User: The target is Rpo5, a subunit of the archaeal RNA polymerase, the enzyme that copies DNA into RNA; the sequence may be only one domain of it. The binder is a 92-residue minibinder.
Target sequence: MAEEAKKVDVLKHFLVPQHQILTKEEAQKLLETYNISPLQLPVILATDPVVKTIGAKPGDIIKITRKGKLGQTFYYRRVV
Starting binder sequence: QNSKYPLFQSENPEKGLFLYIEPSKEFNKYRVRVSKKLFKRFIKILKDLGAEIISVKREGNIYIINIKVKSPYIMSAVIDRAIEMIDKVLDQ

The two are predicted to dock like this:
Amino acid sequence: MAEEAKKVDVLKHFLVPQHQILTKEEAQKLLETYNISPLQLPVILATDPVVKTIGAKPGDIIKITRKGKLGQTFYYRRVV
Amino acid sequence: QNSKYPLFQSENPEKGLFLYIEPSKEFNKYRVRVSKKLFKRFIKILKDLGAEIISVKREGNIYIINIKVKSPYIMSAVIDRAIEMIDKVLDQ
């Protein structure tokens, strides 16, 4: 008897918003807009399941976007 | 007025729900614009997480709140709780 192992795909779960790793140019533009260092950004742990799945590393800046008919949400986090 | 690059932006104009967060020029200080409907819930989040409320000003249906946090980890927690709060309001 064979039984398929089912995996939950973190990125395809409907409650998981889109995570985009900023390019160095995008990250620089963000920081210059506010005249801040990366250390002032809110953080997300490198151990976060979505961070691991997209291959983000400490020091990366992630844009998180939640869009739908009822509302729009986006924000930035620095991987630590 | 919305920043071109907010650190956090959530809005639903049809329900009158807005929450915007941007950094101030000073370390660990943030400027928040929050709709009247979310204000009391957001204030509770700030107090629960130990964020310092520097000032509160009401402009029509929006509150402008200046805050200071001790670290960006606290700001991450504030944002996580704010997302949960907004989701509950939108889903009910």
What does the site look like, and how does the starting binder sit on it?

Model: Everything discussed here, structures and binding alike, is computed; nothing has been measured. The target's site has a helical patch (L30, T33, Y34), a turn leading through L39 and Q40 into a strand (L41, P42, V43), and a second strand, Q72 to Y76, beside the basic residues R66 and R77. It is largely apolar, with exposed backbone along its strand edge.

The binder's first strand, L7 to E11, pairs backbone to backbone with the target's Q72, F74 and Y76. Its N-terminal loop reaches the target's Y34, and its middle loop and third strand meet Q40. Its second helix covers the target's P42, V43 and Y75, with D80 and D87 forming salt bridges to R77 and R66.

User: Start with K25P, in the binder's middle loop. What does it do?

Model: Computed binding goes up, so this mutant becomes the parent. K25 has no lasting contact with the target, whereas P25 makes a backbone H-bond to the target's Q40. Proline is more rigid than lysine, which may help hold the loop there. As the only substitution, it can take the credit.

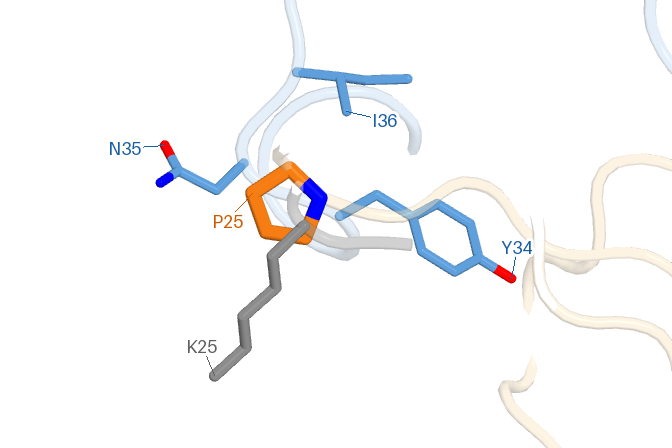
Close-up of K25P near the target's Y34, N35 and I36, with the old side chain in gray, the new one in orange and the target's residues in blue. Here and below, any dashes link polar atoms that lie close in one sampled model; a bond that most other predictions lack is treated as absent in the text.

User: Next, Y5R+L7F, in the N-terminal loop and first strand.

Model: The prediction puts this mutant level with the parent, which stays as it is. R5 keeps the backbone H-bond to the target's Y34 but gives up Y5's contacts with K29 and L30. F7 keeps L7's strand pairing and its contact with P42, and adds Y76. Elsewhere, S3 loses its H-bond to Y34 and P6 its contact with F74, while S24 gains a backbone H-bond to Q40. These gains and losses may simply offset each other.

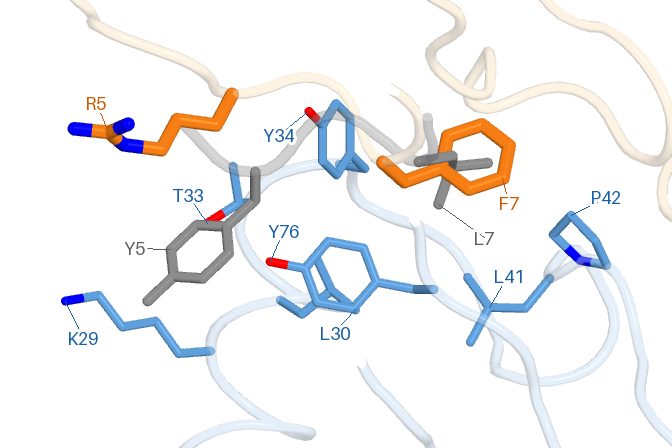
Close-up of L7F and Y5R, with the target's K29, L30, T33, Y34, L41, P42 and Y76.

User: What about P6G+Q9Y, in the same stretch?

Model: It comes out far ahead in the prediction, and both substitutions enter the parent. P6 rests against the target's F74; G6 instead makes a backbone H-bond to Y34. Y9 keeps both the strand pairing with F74 and the side-chain contact that Q9 has. Around them, Y5 moves from K29 and L30 to F74, S3 now bonds to Y34 through its backbone, and L7 adds L41. Glycine's flexibility may let the loop resettle, but the two substitutions arrive together, so neither can claim the gain.

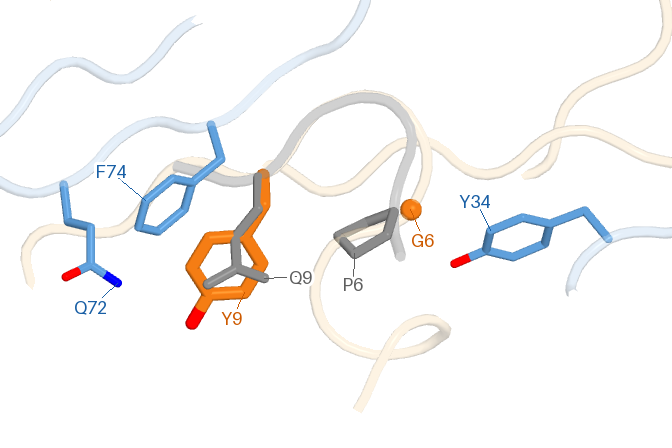
Close-up of Q9Y and P6G, with the target's Y34, Q72 and F74.

User: Now Y5K+S24Y, one in the N-terminal loop and one in the middle loop.

Model: Computed binding goes up again, and the parent takes on both. The contacts don't show why. Y5 lies against the target's F74, while K5 has only a light touch on Y34. S24 makes a backbone H-bond to Q40; Y24 loses it and just brushes I36 and Q40. On paper the interface gets thinner, so the source of the gain stays open.

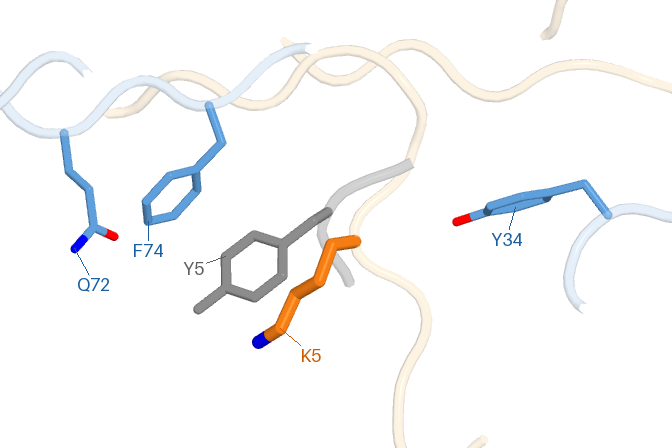
Close-up of Y5K, with the target's Y34, Q72 and F74.

User: E22N+S76D touches the second strand and the second helix. How does it fare?

Model: It falls far behind in the prediction, and the parent is kept. Residue 22 grazes the target's Y34 either way. At 76, both side chains H-bond to the backbone of V43, but S76 also nestles against V43, while D76 leans on P42. Nearby, Y73 loses V80 and M75 loses P42, though L7 gains L30 and Y34. A likely reason is that a charged aspartate sits poorly among apolar residues, although E22N is not tested separately.

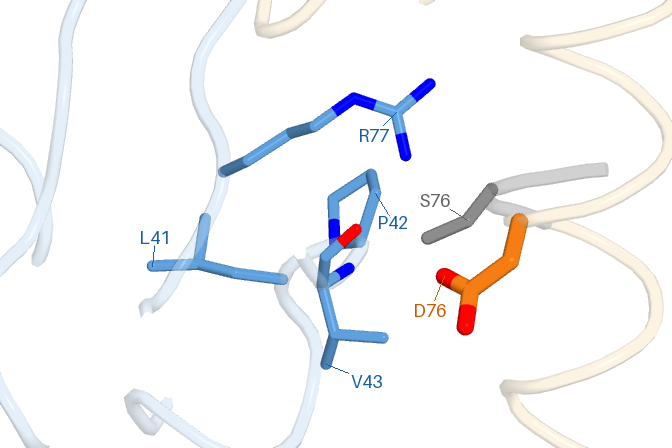
Close-up of S76D, with the target's L41, P42, V43 and R77.

User: And K4E+F27W, in the N-terminal and middle loops?

Model: No real change in computed binding, so the parent stands. K4 lies along the target's T33 and Y34, and E4 keeps only a faint contact with Y34. F27 touches Q40; the larger W27 also reaches S37 and L39. N2 gains an H-bond to K63 and contact with F74, and S3 gains L30. The wider contact made by tryptophan may be making up for what is lost at position 4.

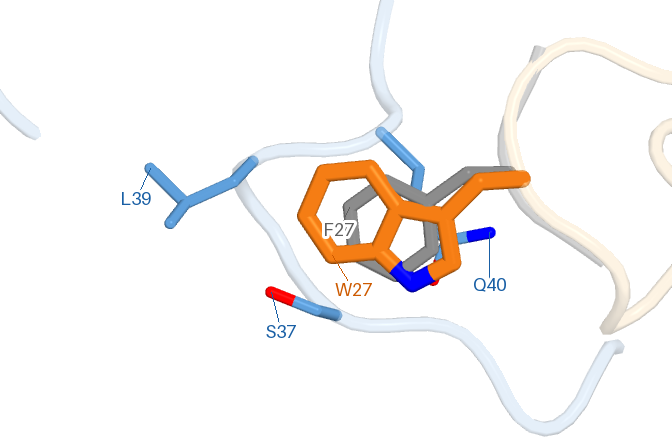
Close-up of F27W, with the target's S37, L39 and Q40.

User: Try Q1N+Y20I+D87N: the N-terminus, the second strand and the second helix.

Model: This mutant also scores on a par with the parent, which is unchanged. Q1 and Y20 make only marginal contact with the target's K29 and Y34, and N1 and I20 make none that lasts. The notable loss is at 87, where neutral asparagine cannot keep aspartate's salt bridge with R66. That bridge may therefore add little in the model, unless another substitution masks its loss.

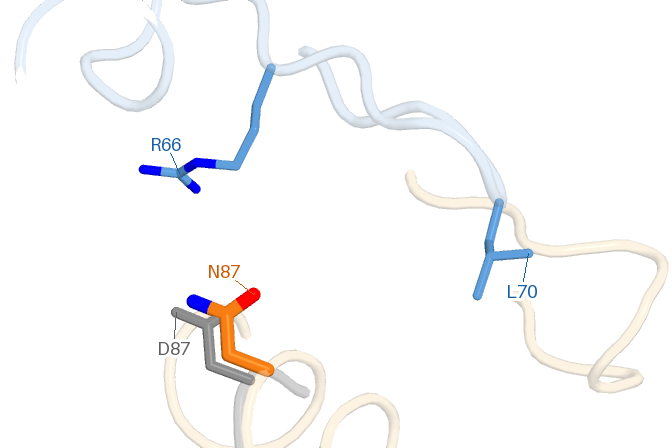
Close-up of D87N, with the target's R66 and L70.

User: K4R+Y30K next, in the N-terminal loop and third strand.

Model: Computed binding goes down sharply, and the parent stays. Y30's side chain H-bonds to the backbone of the target's Q40; K30 has only a glancing contact there. R4 drops T33 and keeps a weak touch on Y34. Swapping an aromatic side chain for a charged, flexible one is a plausible cause, but the pair doesn't separate position 30 from position 4.

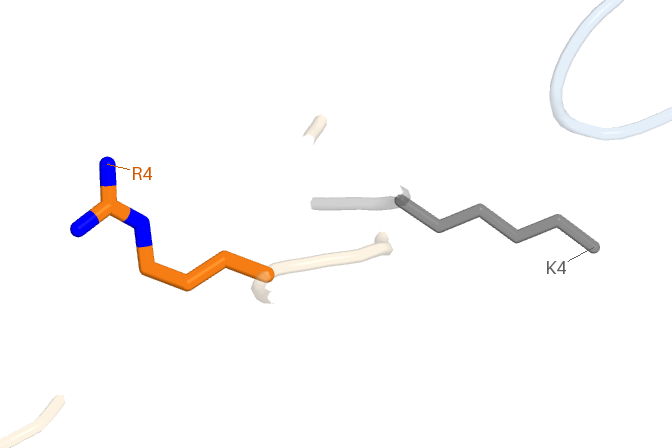
Close-up of K4R, with the old binder laid onto the new pose and no target residue close enough to be drawn.

User: What does Y24D+F27H do in the middle loop?

Model: It comes out behind in the prediction, so neither substitution is kept. The contacts alone would not suggest this: D24 gains a backbone H-bond to the target's Q40, where Y24 only brushes I36 and Q40, and H27 still touches Q40 as F27 does. Both substitutions do make the loop more polar, which may suit this part of the site less well.

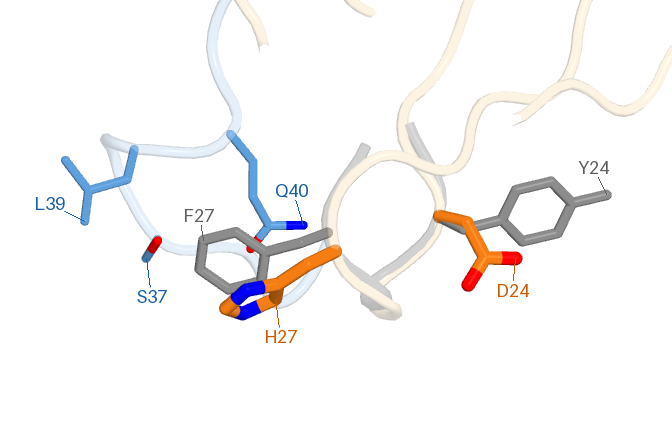
Close-up of F27H and Y24D, with the target's S37, L39 and Q40.

User: K4E+I83P+L90A brings back K4E and adds two substitutions in the second helix.

Model: Computed binding drops a long way, and the parent is retained. I83 sits against the target's Y75; P83 meets R66 instead. E4 loses K4's contacts with T33 and Y34, Y73 lets go of V80, and residue 90 has no stable contact before or after. Proline disrupts helices, so I83P is the likeliest culprit, though the trio doesn't prove it. K4E does no visible harm when paired with F27W.

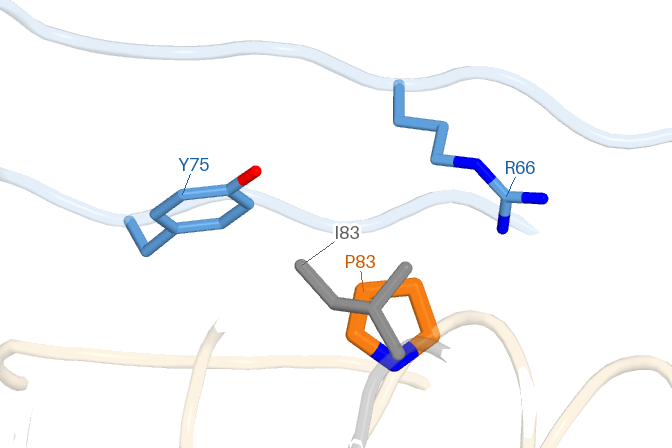
Close-up of I83P, with the target's R66 and Y75.

User: Then S10Y+Y30W+L90A, across the first strand, third strand and second helix?

Model: Up goes computed binding, and all three substitutions join the parent. S10 H-bonds to the target's T73; the side chain of Y10 H-bonds to the backbone of L70 and also covers G71 and T73. W30 gives up Y30's H-bond to Q40 and rests on P42. A90 now touches L70, where L90 has no steady partner. L7 also gains L30 and Y34, and N12 gains G71. The larger aromatic surface at 10 and 30 may help, but the gain belongs to the trio.

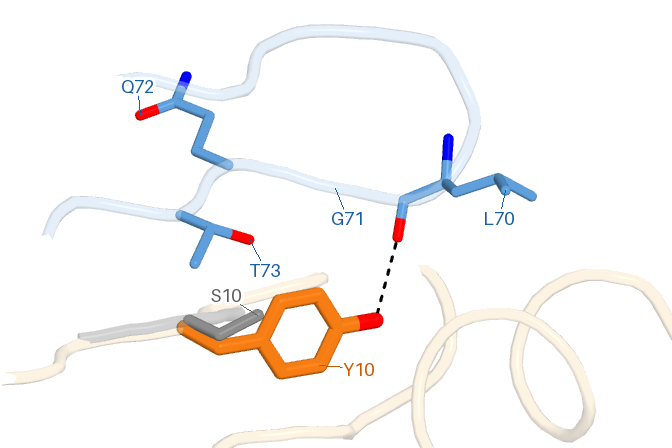
Close-up of S10Y, with the target's L70, G71, Q72 and T73.

User: K4G, on its own?

Model: The prediction barely moves, and the parent keeps K4. K4 lies against the target's Y34, and G4, with no side chain to offer, only skims it. N12 picks up L70. Since this is a single substitution, it suggests that the lysine side chain contributes little here.

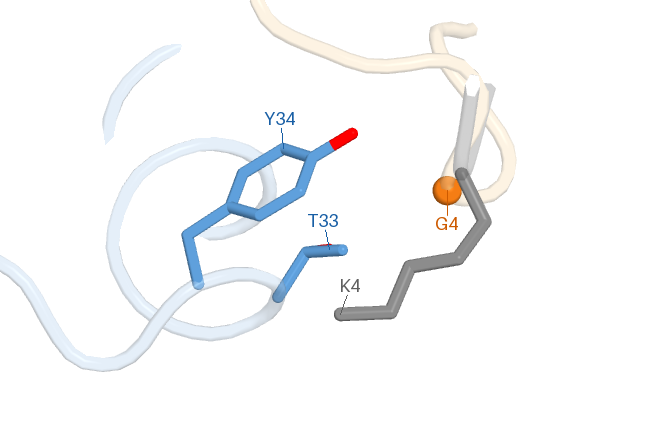
Close-up of K4G, with the target's T33 and Y34.

User: And F27M, also alone?

Model: Computed binding holds steady, so the parent remains. F27 and M27 touch the same two target residues, L39 and Q40. Methionine is also apolar and fairly large, which probably explains why it can stand in for the ring.

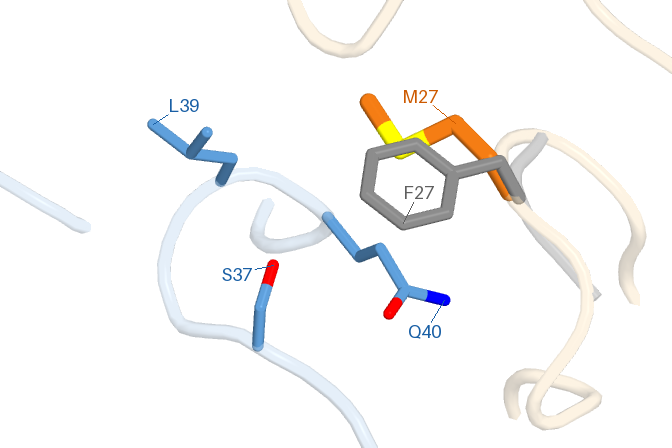
Close-up of F27M, with the target's S37, L39 and Q40.

User: K5Y+Y9Q+A90L returns three positions to their starting residues. What happens?

Model: This mutant lands far behind in the prediction, and the parent is not altered. The direct contacts hardly differ: residue 5 still skims the target's Y34, Q9 keeps the pairing and contact with F74, and L90 stays on L70. The losses are nearby, where Y10 leaves G71 and both D87 and D91 leave L70. They seem too modest to explain so large a fall, and the trio doesn't show which reversal matters.

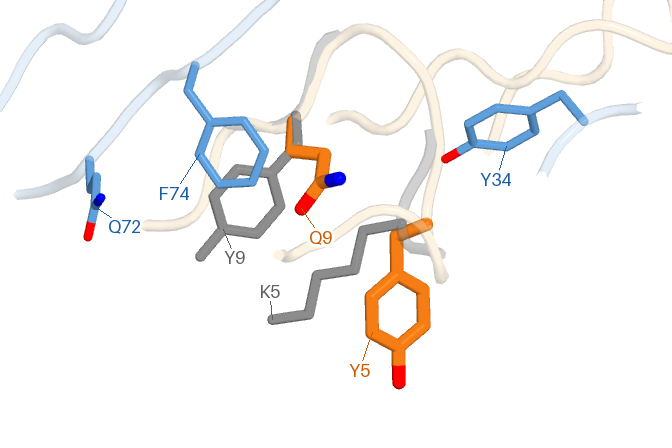
Close-up of Y9Q and K5Y, with the target's Y34, Q72 and F74.

User: Y9G takes the side chain off position 9 altogether.

Model: Computed binding is about equal, and the parent still carries Y9. G9 loses the side-chain contact with the target's F74 but keeps the backbone pairing. N2 and K5 move onto F74, and S76 gains a backbone H-bond to R77, which may compensate. In this parent, then, the tyrosine ring is not essential.

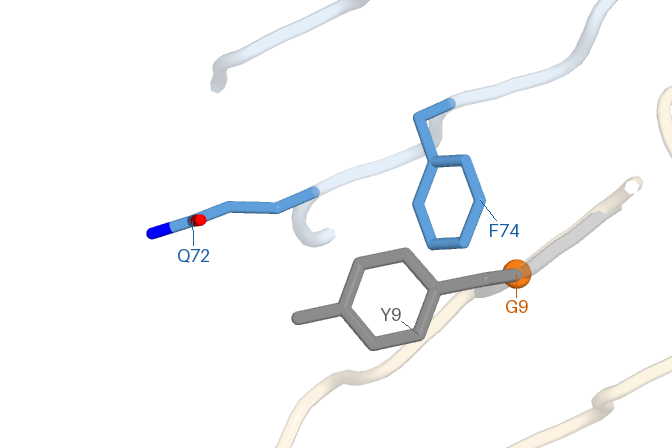
Close-up of Y9G, with the target's Q72 and F74.

User: S3W+I83W puts a tryptophan in the N-terminal loop and another in the second helix.

Model: It ranks far behind in the prediction, and the parent holds. Yet contacts increase. W3 keeps S3's backbone H-bond to the target's Y34 and adds K29, L30, T33 and Y76; W83 keeps Y75 and adds P17 and R66. The contacts don't account for the drop. Such large side chains may strain their surroundings, but the pair leaves unclear which one is to blame.

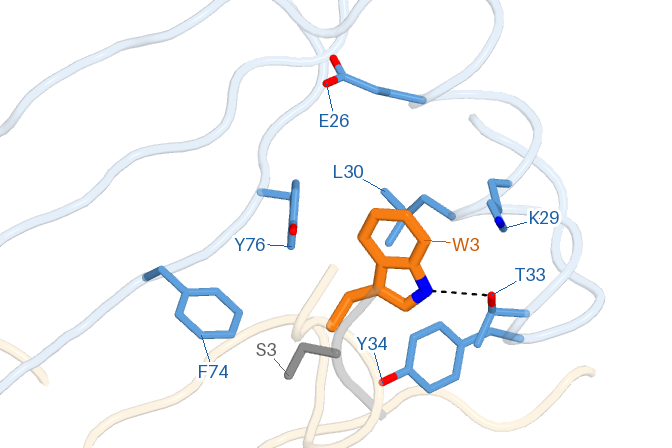
Close-up of S3W, with the target's E26, K29, L30, T33, Y34, F74 and Y76.

User: And N2S+Y24F?

Model: There is no meaningful shift in computed binding, so the parent is unchanged. N2 only grazes the target's T33, and S2 loses even that. F24 keeps the backbone H-bond to Q40 that Y24 makes in this parent. The tyrosine's hydroxyl therefore seems dispensable.

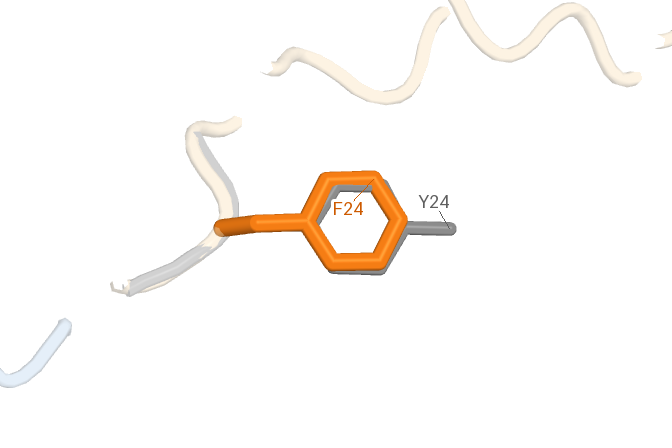
Close-up of Y24F, with no target residue close enough to be drawn.

User: Which design is best overall, and what does this target want from a binder?

Model: The best is the parent that stands after all these trials. It carries Y5K, P6G, Q9Y, S10Y, S24Y, K25P, Y30W and L90A, and its computed binding is far above the start's.
Final binder sequence: QNSKKGLFYYENPEKGLFLYIEPYPEFNKWRVRVSKKLFKRFIKILKDLGAEIISVKREGNIYIINIKVKSPYIMSAVIDRAIEMIDKVADQ

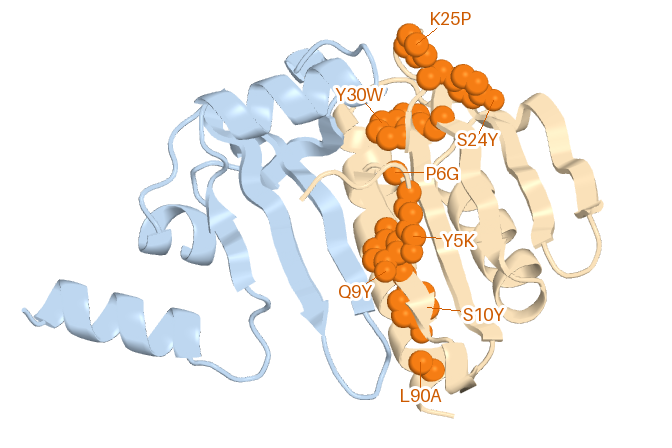
The whole final complex, with the target in pale blue, the binder in pale orange and the side chains that differ from the start as orange spheres.

The predictions favor a first strand that pairs with the target's Q72, F74 and Y76 through its backbone. L7 adds apolar contact with L30, Y34 and L41. Position 9 is permissive, since glycine matches tyrosine there. Tyrosine at 10 is promising for L70, G71 and T73, but is tested only within a trio.

In the N-terminal loop, backbone H-bonds from S3 and G6 meet the target's Y34. Position 4 needs no particular side chain, and lysine at 5 is favored only as part of a pair.

Around the target's Q40, P25 has the clearest support because it is tested alone. Position 27 wants a sizeable apolar side chain: phenylalanine, methionine and tryptophan all serve, while histidine appears in a losing pair. At 24, tyrosine and phenylalanine look equivalent, and aspartate shares that losing pair. Position 30, near P42, appears to prefer an aromatic to lysine.

On the second helix, the predictions favor keeping small S76 by V43 and I83 by Y75. Aspartate at 76, and proline or tryptophan at 83, each appear in mutants that fall far behind, though never alone. The salt bridge from D87 to R66 looks optional, and the choice between alanine and leucine at 90 remains unsettled.

The broader lesson is that more contacts do not guarantee better predicted binding. What the predictions favor is backbone pairing along the strand edge, apolar or aromatic side chains near Q40 and P42, and an undisturbed helix over P42, V43 and Y75.